# Fitting a nanobody to a helix and strand of a nucleotidyl transferase domain

A surface that mixes charged side chains, nonpolar patches and exposed backbone poses a chemical problem: a binder must cover the nonpolar parts while finding partners for the polar groups it takes away from water. The target here, a polymerase nucleotidyl transferase domain-containing protein from Clostridia, presents such a surface where its N-terminal helix meets its C-terminal strand.

Target sequence: MDEKIIYSMAKRIEEKFNPEKIIVFGSWAKGEAGPNSDVDILVIMDCAREKKRQMQVAIRKELREFKVPKDVIVASLSDINKHKDSWWTVYHPALKEGVVMYER

Starting nanobody: EVQLVESGGGVVQPGGSLRLSCAASGFPVSLHTMYWYRQAAGIERELIAYITRDGTTGYVDSVKGRFTISRDNSENTMYLQMNSLRAEDTGLYYCARARSLSIEPYRVTGSNLHWGQGTLVTVSS

Predicted structure:
Amino acid sequence: MDEKIIYSMAKRIEEKFNPEKIIVFGSWAKGEAGPNSDVDILVIMDCAREKKRQMQVAIRKELREFKVPKDVIVASLSDINKHKDSWWTVYHPALKEGVVMYER
Amino acid sequence: EVQLVESGGGVVQPGGSLRLSCAASGFPVSLHTMYWYRQAAGIERELIAYITRDGTTGYVDSVKGRFTISRDNSENTMYLQMNSLRAEDTGLYYCARARSLSIEPYRVTGSNLHWGQGTLVTVSS
């Protein structure tokens, strides 16, 4: 997996959406990525929880030009603060094992 | 979590050399612009050197030719080689990483950086 593409995607997200944090996690962050692995991206936003899916769609649309499989998850600040130490959440792998690409 | 830990500071005579280290965790040093700053007593932290993701380096004129920034991606560590040290180089040396991917190195401000704790360099006879 080309690190330049991952860097470029994170930079695009920062520029277009001004998030609180961008974390890349999963197989790439662990050095286990294969040619068909998704790039797993957690984007933490200061947004209402009901807006999370709208933001996920917008970010995925913005990243369409990057020709890698990707999985984008948006979390609100309240989601992260409430669950940051919780092992059972979808956010836990990103928060514990992820690479922090951007942090406001 | 982004963490930066400096080491290698100490007391050295004028004309001497030191190598500072900045051990990073929570990110690969290869993907981010990284910085060395210094702070003399009673003065604001000043940028002295940077290294970008693609390896481009920059230096403030007062250290150019004497200091060399580098990194070792396999050790996830950045270095500052300081030669021909002068009394005015005395200060607390910080490594830092840009919070943003989009800000040019010369436009970064202190609030836009992740900071280390600092390592003290004293140049005295």

Every structure and outcome here is a computed prediction, plausible but untested by experiment. Numbering runs sequentially along each chain, without an antibody scheme. Target residues are labelled as such, and all others belong to the nanobody.

Initially, CDR1 and CDR3 meet the strand, where Gly26 and Arg99 form backbone hydrogen bonds with target Val100 and Glu103, respectively. CDR3 residues Ser100, Leu101 and Ser102 gather around target Glu14 on the helix. Each variant is built on the running best, at first this starting design.

## CDR3 around target Glu14

With p.Leu31Pro and p.Ser100Asn, predicted binding deteriorates versus the running best. Leu31 originally rests against target Glu3, Trp28 and Met101, and Ser100 hydrogen-bonds to target Glu14. The variant cannot be placed reliably, so its contacts are unknown.

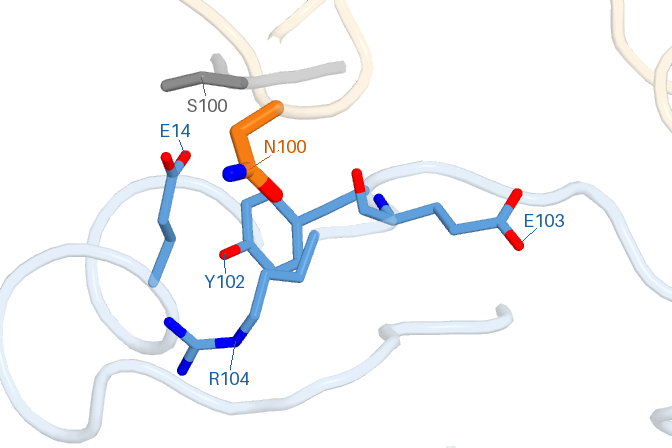
The p.Ser100Asn edit is overlaid on the earlier pose, with the old side chain gray, the new one orange, and target Glu14, Tyr102, Glu103 and Arg104 blue. Each close-up shows one of several predicted models, with close polar atoms joined by dashes; the text counts only contacts that most of the models share.

Against the running best, the p.Arg99Ile, p.Ser100Tyr and p.Leu101Ile variant loses on predicted affinity. Leu101 had nestled among target Tyr7, Ala10, Lys11 and Met101. No dependable pose emerges, perhaps because three consecutive replacements disturb a segment bridging strand and helix.

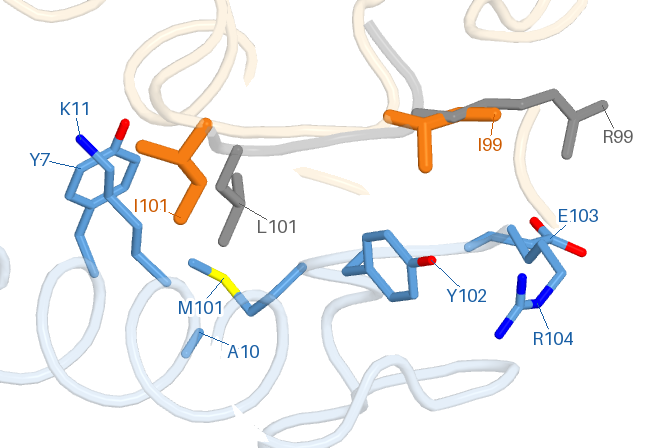
The p.Leu101Ile and p.Arg99Ile edits are overlaid on the earlier pose near target Tyr7, Met101 and Glu103.

The mutant carrying p.Gly58Tyr and p.Ser102Asn is predicted to be affinity-enhancing and becomes the running best. Like serine, Asn102 hydrogen-bonds to target Glu14, and it adds bonds to the side chain and backbone of target Lys11. These may help, although Tyr58 in CDR2, which makes no lasting target contact, could contribute indirectly.

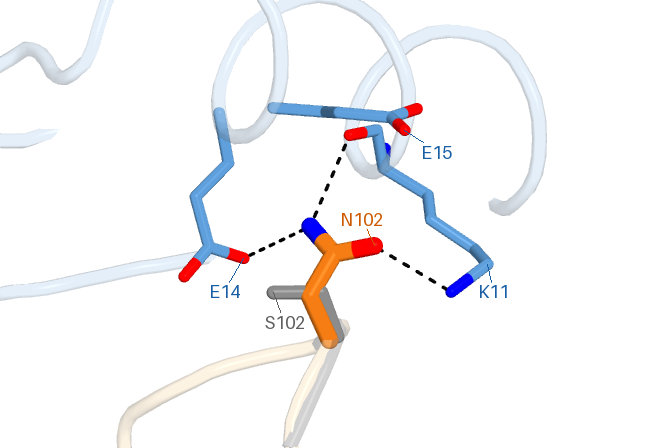
The p.Ser102Asn edit appears beside target Lys11, Glu14 and Glu15.

## CDR1 and CDR3 around target Met101

With p.Gly26Ser, p.Arg99Phe and p.Ser100Phe, predicted binding deteriorates sharply. In the running best, Gly26 bonds to target Val100 and Ser100 to target Glu14, while Arg99 now only grazes the strand. Adjacent aromatic rings may crowd the loop, but the variant's placement is uncertain.

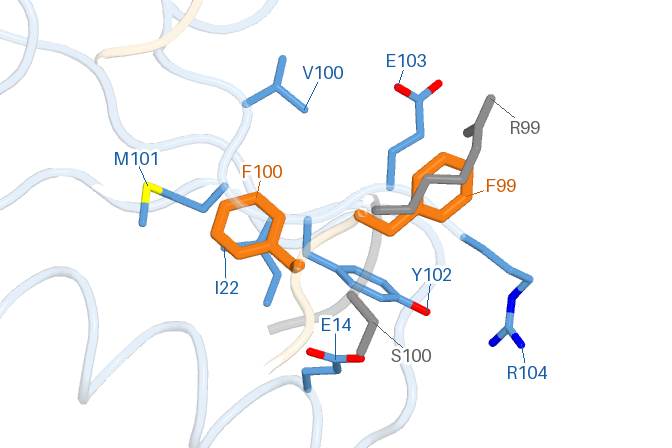
The p.Ser100Phe and p.Arg99Phe edits are superimposed on the earlier pose near target Glu14, Tyr102 and Glu103.

Against the running best, the p.Leu31Arg and p.Arg99Tyr variant loses heavily on predicted affinity. Leu31 had contacted target Glu3 and Met101, and Arg99 had skimmed the strand. Arginine at 31 might suit the glutamate yet sit poorly against methionine, though no trustworthy pose supports this inference.

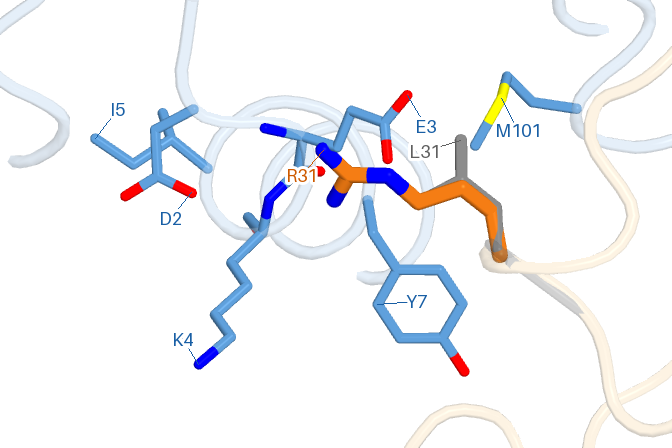
The p.Leu31Arg edit is overlaid on the earlier pose near target Glu3, Tyr7 and Met101.

The p.Leu31Gly and p.Leu101Pro mutant is computed to be strongly affinity-reducing, with no settled pose. Both leucines had touched target Met101, and the Leu101 backbone had bonded to target Lys11 and Glu14. Glycine lacks a side chain and proline lacks an amide hydrogen, so both packing and hydrogen bonding plausibly suffer.

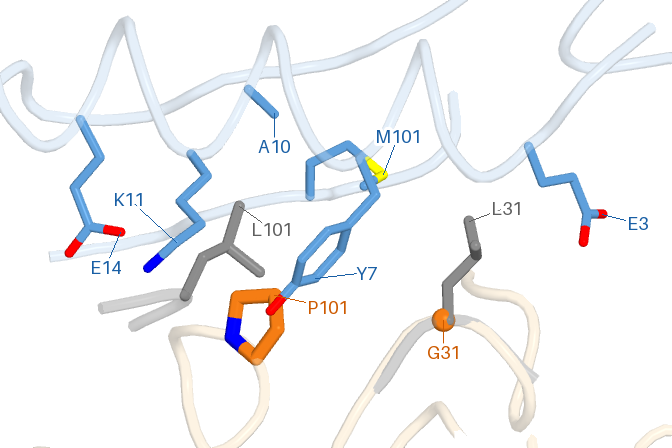
The p.Leu101Pro and p.Leu31Gly edits are superimposed on the earlier pose near target Glu3, Glu14 and Met101.

With p.Leu31Trp, p.Thr33Val and p.Asn102Ser, predicted binding improves over the running best, and all three edits carry forward. Trp31 retains target Glu3 and Met101 and also reaches target Ile6 and Val99, suggesting that its broad ring covers more nonpolar surface. Position 33 has no stable target contact before or after. Ser102 recovers its original contacts, while Gly26 loses its backbone bond. No single edit can be credited.

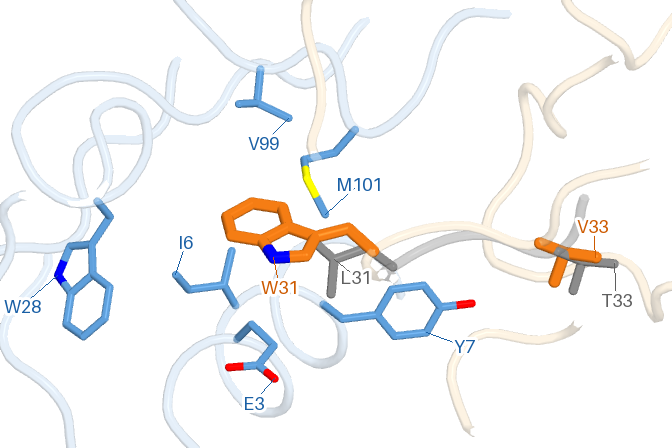
The p.Leu31Trp and p.Thr33Val edits appear with target Glu3, Ile6, Val99 and Met101.

Against the running best, the p.Gly26Tyr and p.Leu101Asp variant loses greatly on predicted affinity. Gly26 had only brushed the strand, whereas Leu101 had fitted between helix and strand. The new pose is unresolved, but aspartate would bring negative charge into a largely nonpolar site near target Glu14.

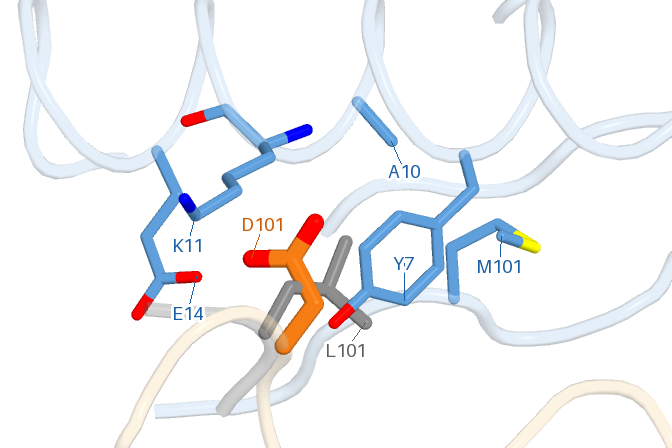
The p.Leu101Asp edit is overlaid on the earlier pose among target Tyr7, Ala10, Glu14 and Met101.

## The strand edge at target Glu103

The p.Arg99Lys and p.Ser102His mutant is predicted to be strongly affinity-reducing. Lys99 leans on target Arg104 and lacks arginine's backbone bond to target Glu103. His102 keeps a side-chain bond to target Glu14 but loses the backbone one. These losses may outweigh the bond that Gly26 regains with target Val100.

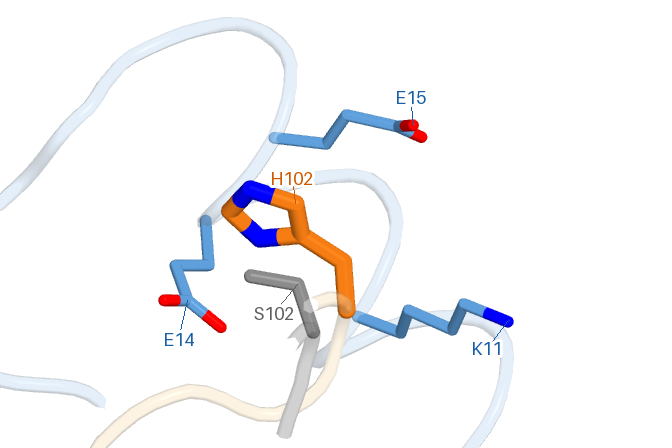
The p.Ser102His edit appears beside target Lys11, Glu14 and Glu15.

With p.Phe27Gly and p.Arg99Asn, predicted binding deteriorates steeply versus the running best. The contacts do not explain this: Asn99 keeps the backbone bond to target Glu103, position 27 still grazes target Val99, and Trp31 gains a hydrogen bond to target Glu3. Removing phenylalanine might deprive CDR1 of internal support.

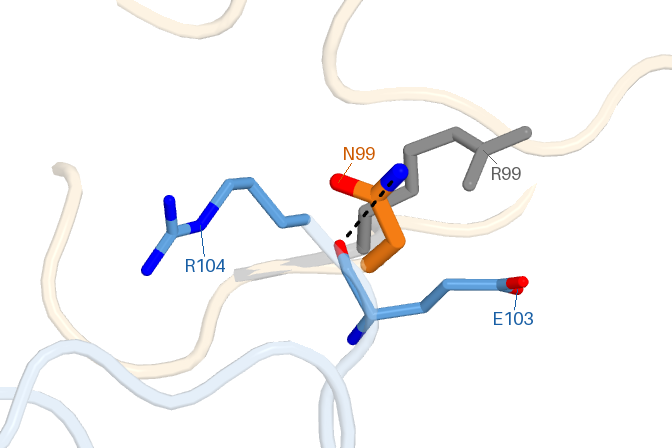
The p.Arg99Asn edit appears beside target Glu103 and Arg104.

## CDR1 along target Val99 and Val100

Against the running best, the p.Pro28Phe and p.Tyr106Glu variant wins on predicted affinity, and both edits are kept. Phe28 lies against target Val99 as proline did, and Gly26 regains its backbone bond to target Val100. Replacing rigid proline may let CDR1 settle along the strand. Position 106 makes no persistent target contact in either form, but could act indirectly.

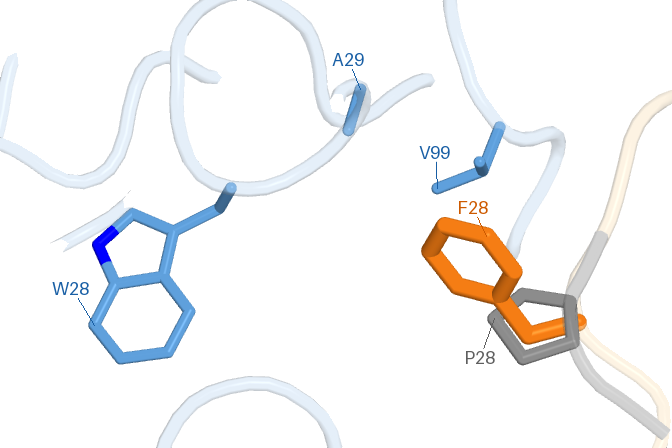
The p.Pro28Phe edit appears with target Trp28, Ala29 and Val99.

The p.Gly26Phe and p.Leu101Val mutant is computed to be affinity-reducing. Both positions keep their backbone hydrogen bonds. Val101 still meets the helix but no longer touches target Met101, suggesting that valine, one carbon shorter, cannot span the site.

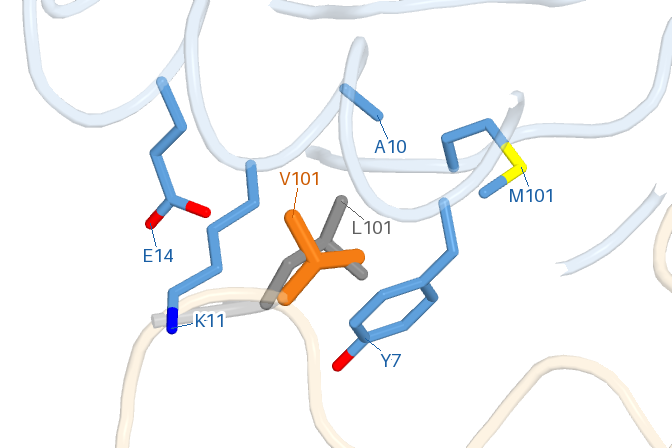
The p.Leu101Val edit appears among target Tyr7, Ala10, Lys11, Glu14 and Met101.

With p.Gly26Lys and p.Arg97Leu, predicted binding falls far below the running best. Arg97 had hydrogen-bonded to the backbone of target Val100 and Met101, which a leucine side chain cannot do. Trp31, Arg99 and Leu101 also lose strand contacts. New bonds from Lys26 to the target Lys96 backbone and from Ser102 to target Glu15 apparently fail to compensate.

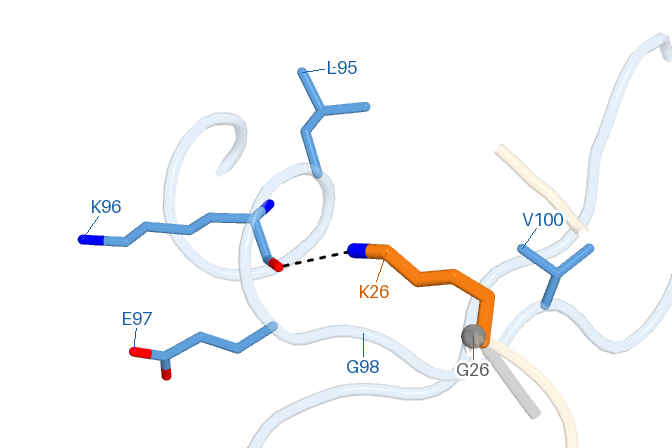
The p.Gly26Lys edit appears near target Lys96, Gly98 and Val100.

## The helix face from target Tyr7 to Glu15

Against the running best, the p.Ser100Val, p.Leu101Phe and p.Ser102Lys variant loses heavily on predicted affinity. Both hydroxyls that bonded to target Glu14 disappear, and a bulkier ring replaces leucine beside target Ala10. Either change could be costly, but no reliable pose separates them.

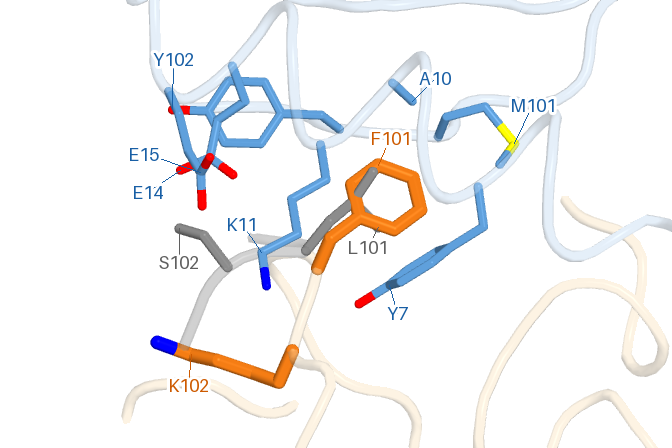
The p.Leu101Phe and p.Ser102Lys edits are overlaid on the earlier pose near target Ala10, Lys11 and Glu14.

The p.Gly26Tyr, p.Arg53Leu and p.Ser100Lys mutant is predicted to be roughly affinity-neutral and is not retained. Tyr26 preserves the backbone bond, and Leu53 keeps target Tyr7 while adding target Lys4. Lys100 trades the bond to target Glu14 for contact with target Tyr102. Trp31 gains target Val24 and Trp28, whereas Leu101 loses target Met101 and Ser102 loses target Lys11. Gains and losses seem to cancel.

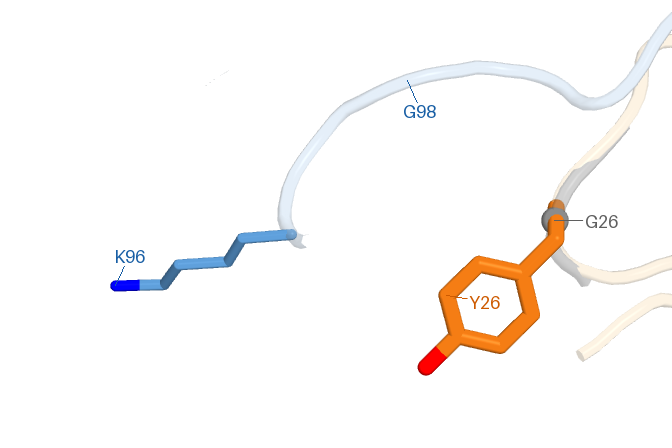
The p.Gly26Tyr edit appears beside target Lys96 and Gly98.

With p.His32Leu and p.Ala98Pro, predicted binding improves over the running best, and both edits carry forward. Position 32 switches from target Met101 to target Tyr7, whose ring suits a nonpolar partner. Pro98, like alanine, has no steady partner on the target but may stiffen CDR3. Arg99 gains a salt bridge with target Glu103 and Ser100 reaches target Tyr102, although Ser102 and His114 each give up some packing.

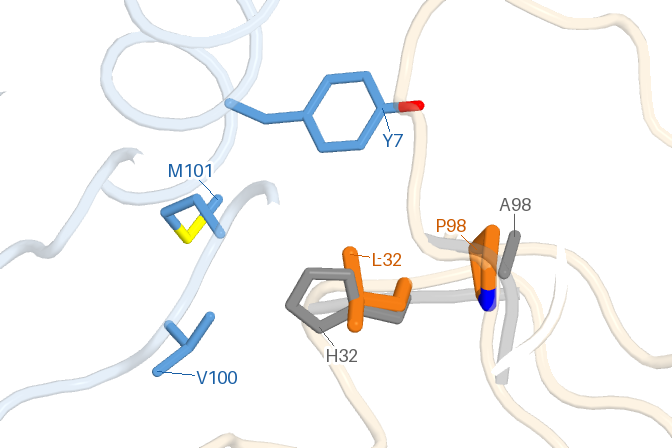
The p.His32Leu and p.Ala98Pro edits appear with target Tyr7, Val100 and Met101.

Against the running best, the p.Leu32Met, p.Leu101Gln and p.Ser102Glu variant loses by a wide margin on predicted affinity. Both leucines had rested on target Tyr7, and Ser102 had contacted target Glu14 and Glu15. The new arrangement is uncertain, but glutamine would make a nonpolar contact polar, and glutamate would probably repel the acidic pair.

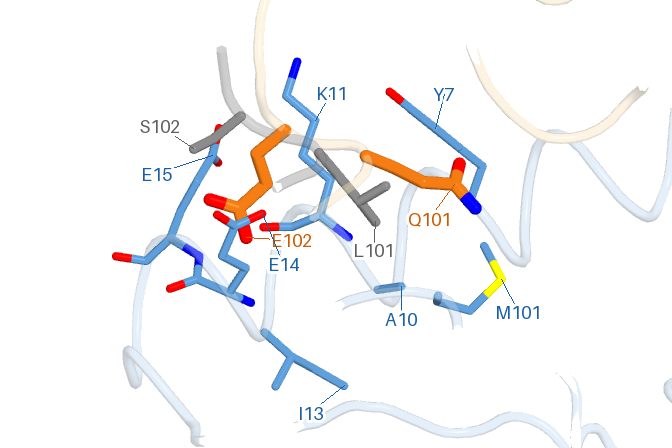
The p.Leu101Gln and p.Ser102Glu edits are superimposed on the earlier pose near target Tyr7, Glu14 and Glu15.

## The whole interface

The overall best design carries p.Pro28Phe, p.Leu31Trp, p.His32Leu, p.Thr33Val, p.Gly58Tyr, p.Ala98Pro and p.Tyr106Glu. Its interface is confidently modelled, and its predicted binding is far better than that of the starting nanobody.

Final sequence: EVQLVESGGGVVQPGGSLRLSCAASGFFVSWLVMYWYRQAAGIERELIAYITRDGTTYYVDSVKGRFTISRDNSENTMYLQMNSLRAEDTGLYYCARPRSLSIEPERVTGSNLHWGQGTLVTVSS

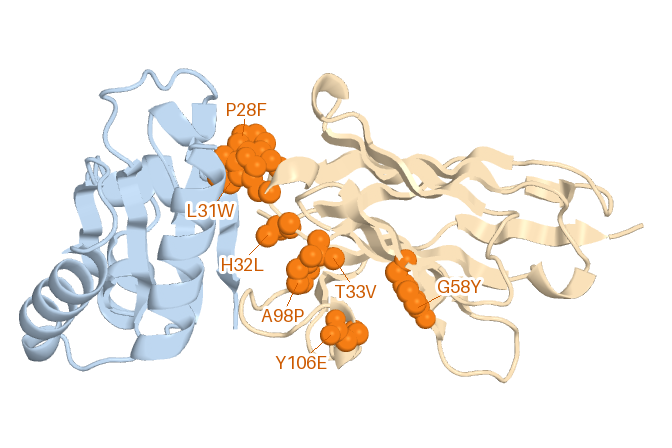
The final complex shows the target in pale blue and the nanobody in pale orange, with side chains that differ from the start as orange spheres.

In CDR1, the predictions favor nonpolar coverage: Phe28 against target Ala29 and Val99, Trp31 across target Ile6, Val99 and Met101, and Leu32 on target Tyr7. Each arrives alongside other edits, so its individual contribution is inferred. Position 26 bonds through its backbone and can keep that bond with larger side chains.

In CDR3, they favor the original contact residues: arginines at 97 and 99 to engage the strand backbone and target Glu103, leucine at 101 to span helix and strand, and small hydrogen-bond donors at 100 and 102 for target Glu14. Serine fills both donor positions, though Asn102 appears in an improved variant and Lys100 in a neutral one.

The predictions disfavor every tested combination that replaces Arg97, Arg99 or Leu101, puts proline, glycine or arginine at 31, or places histidine, lysine or glutamate at 102.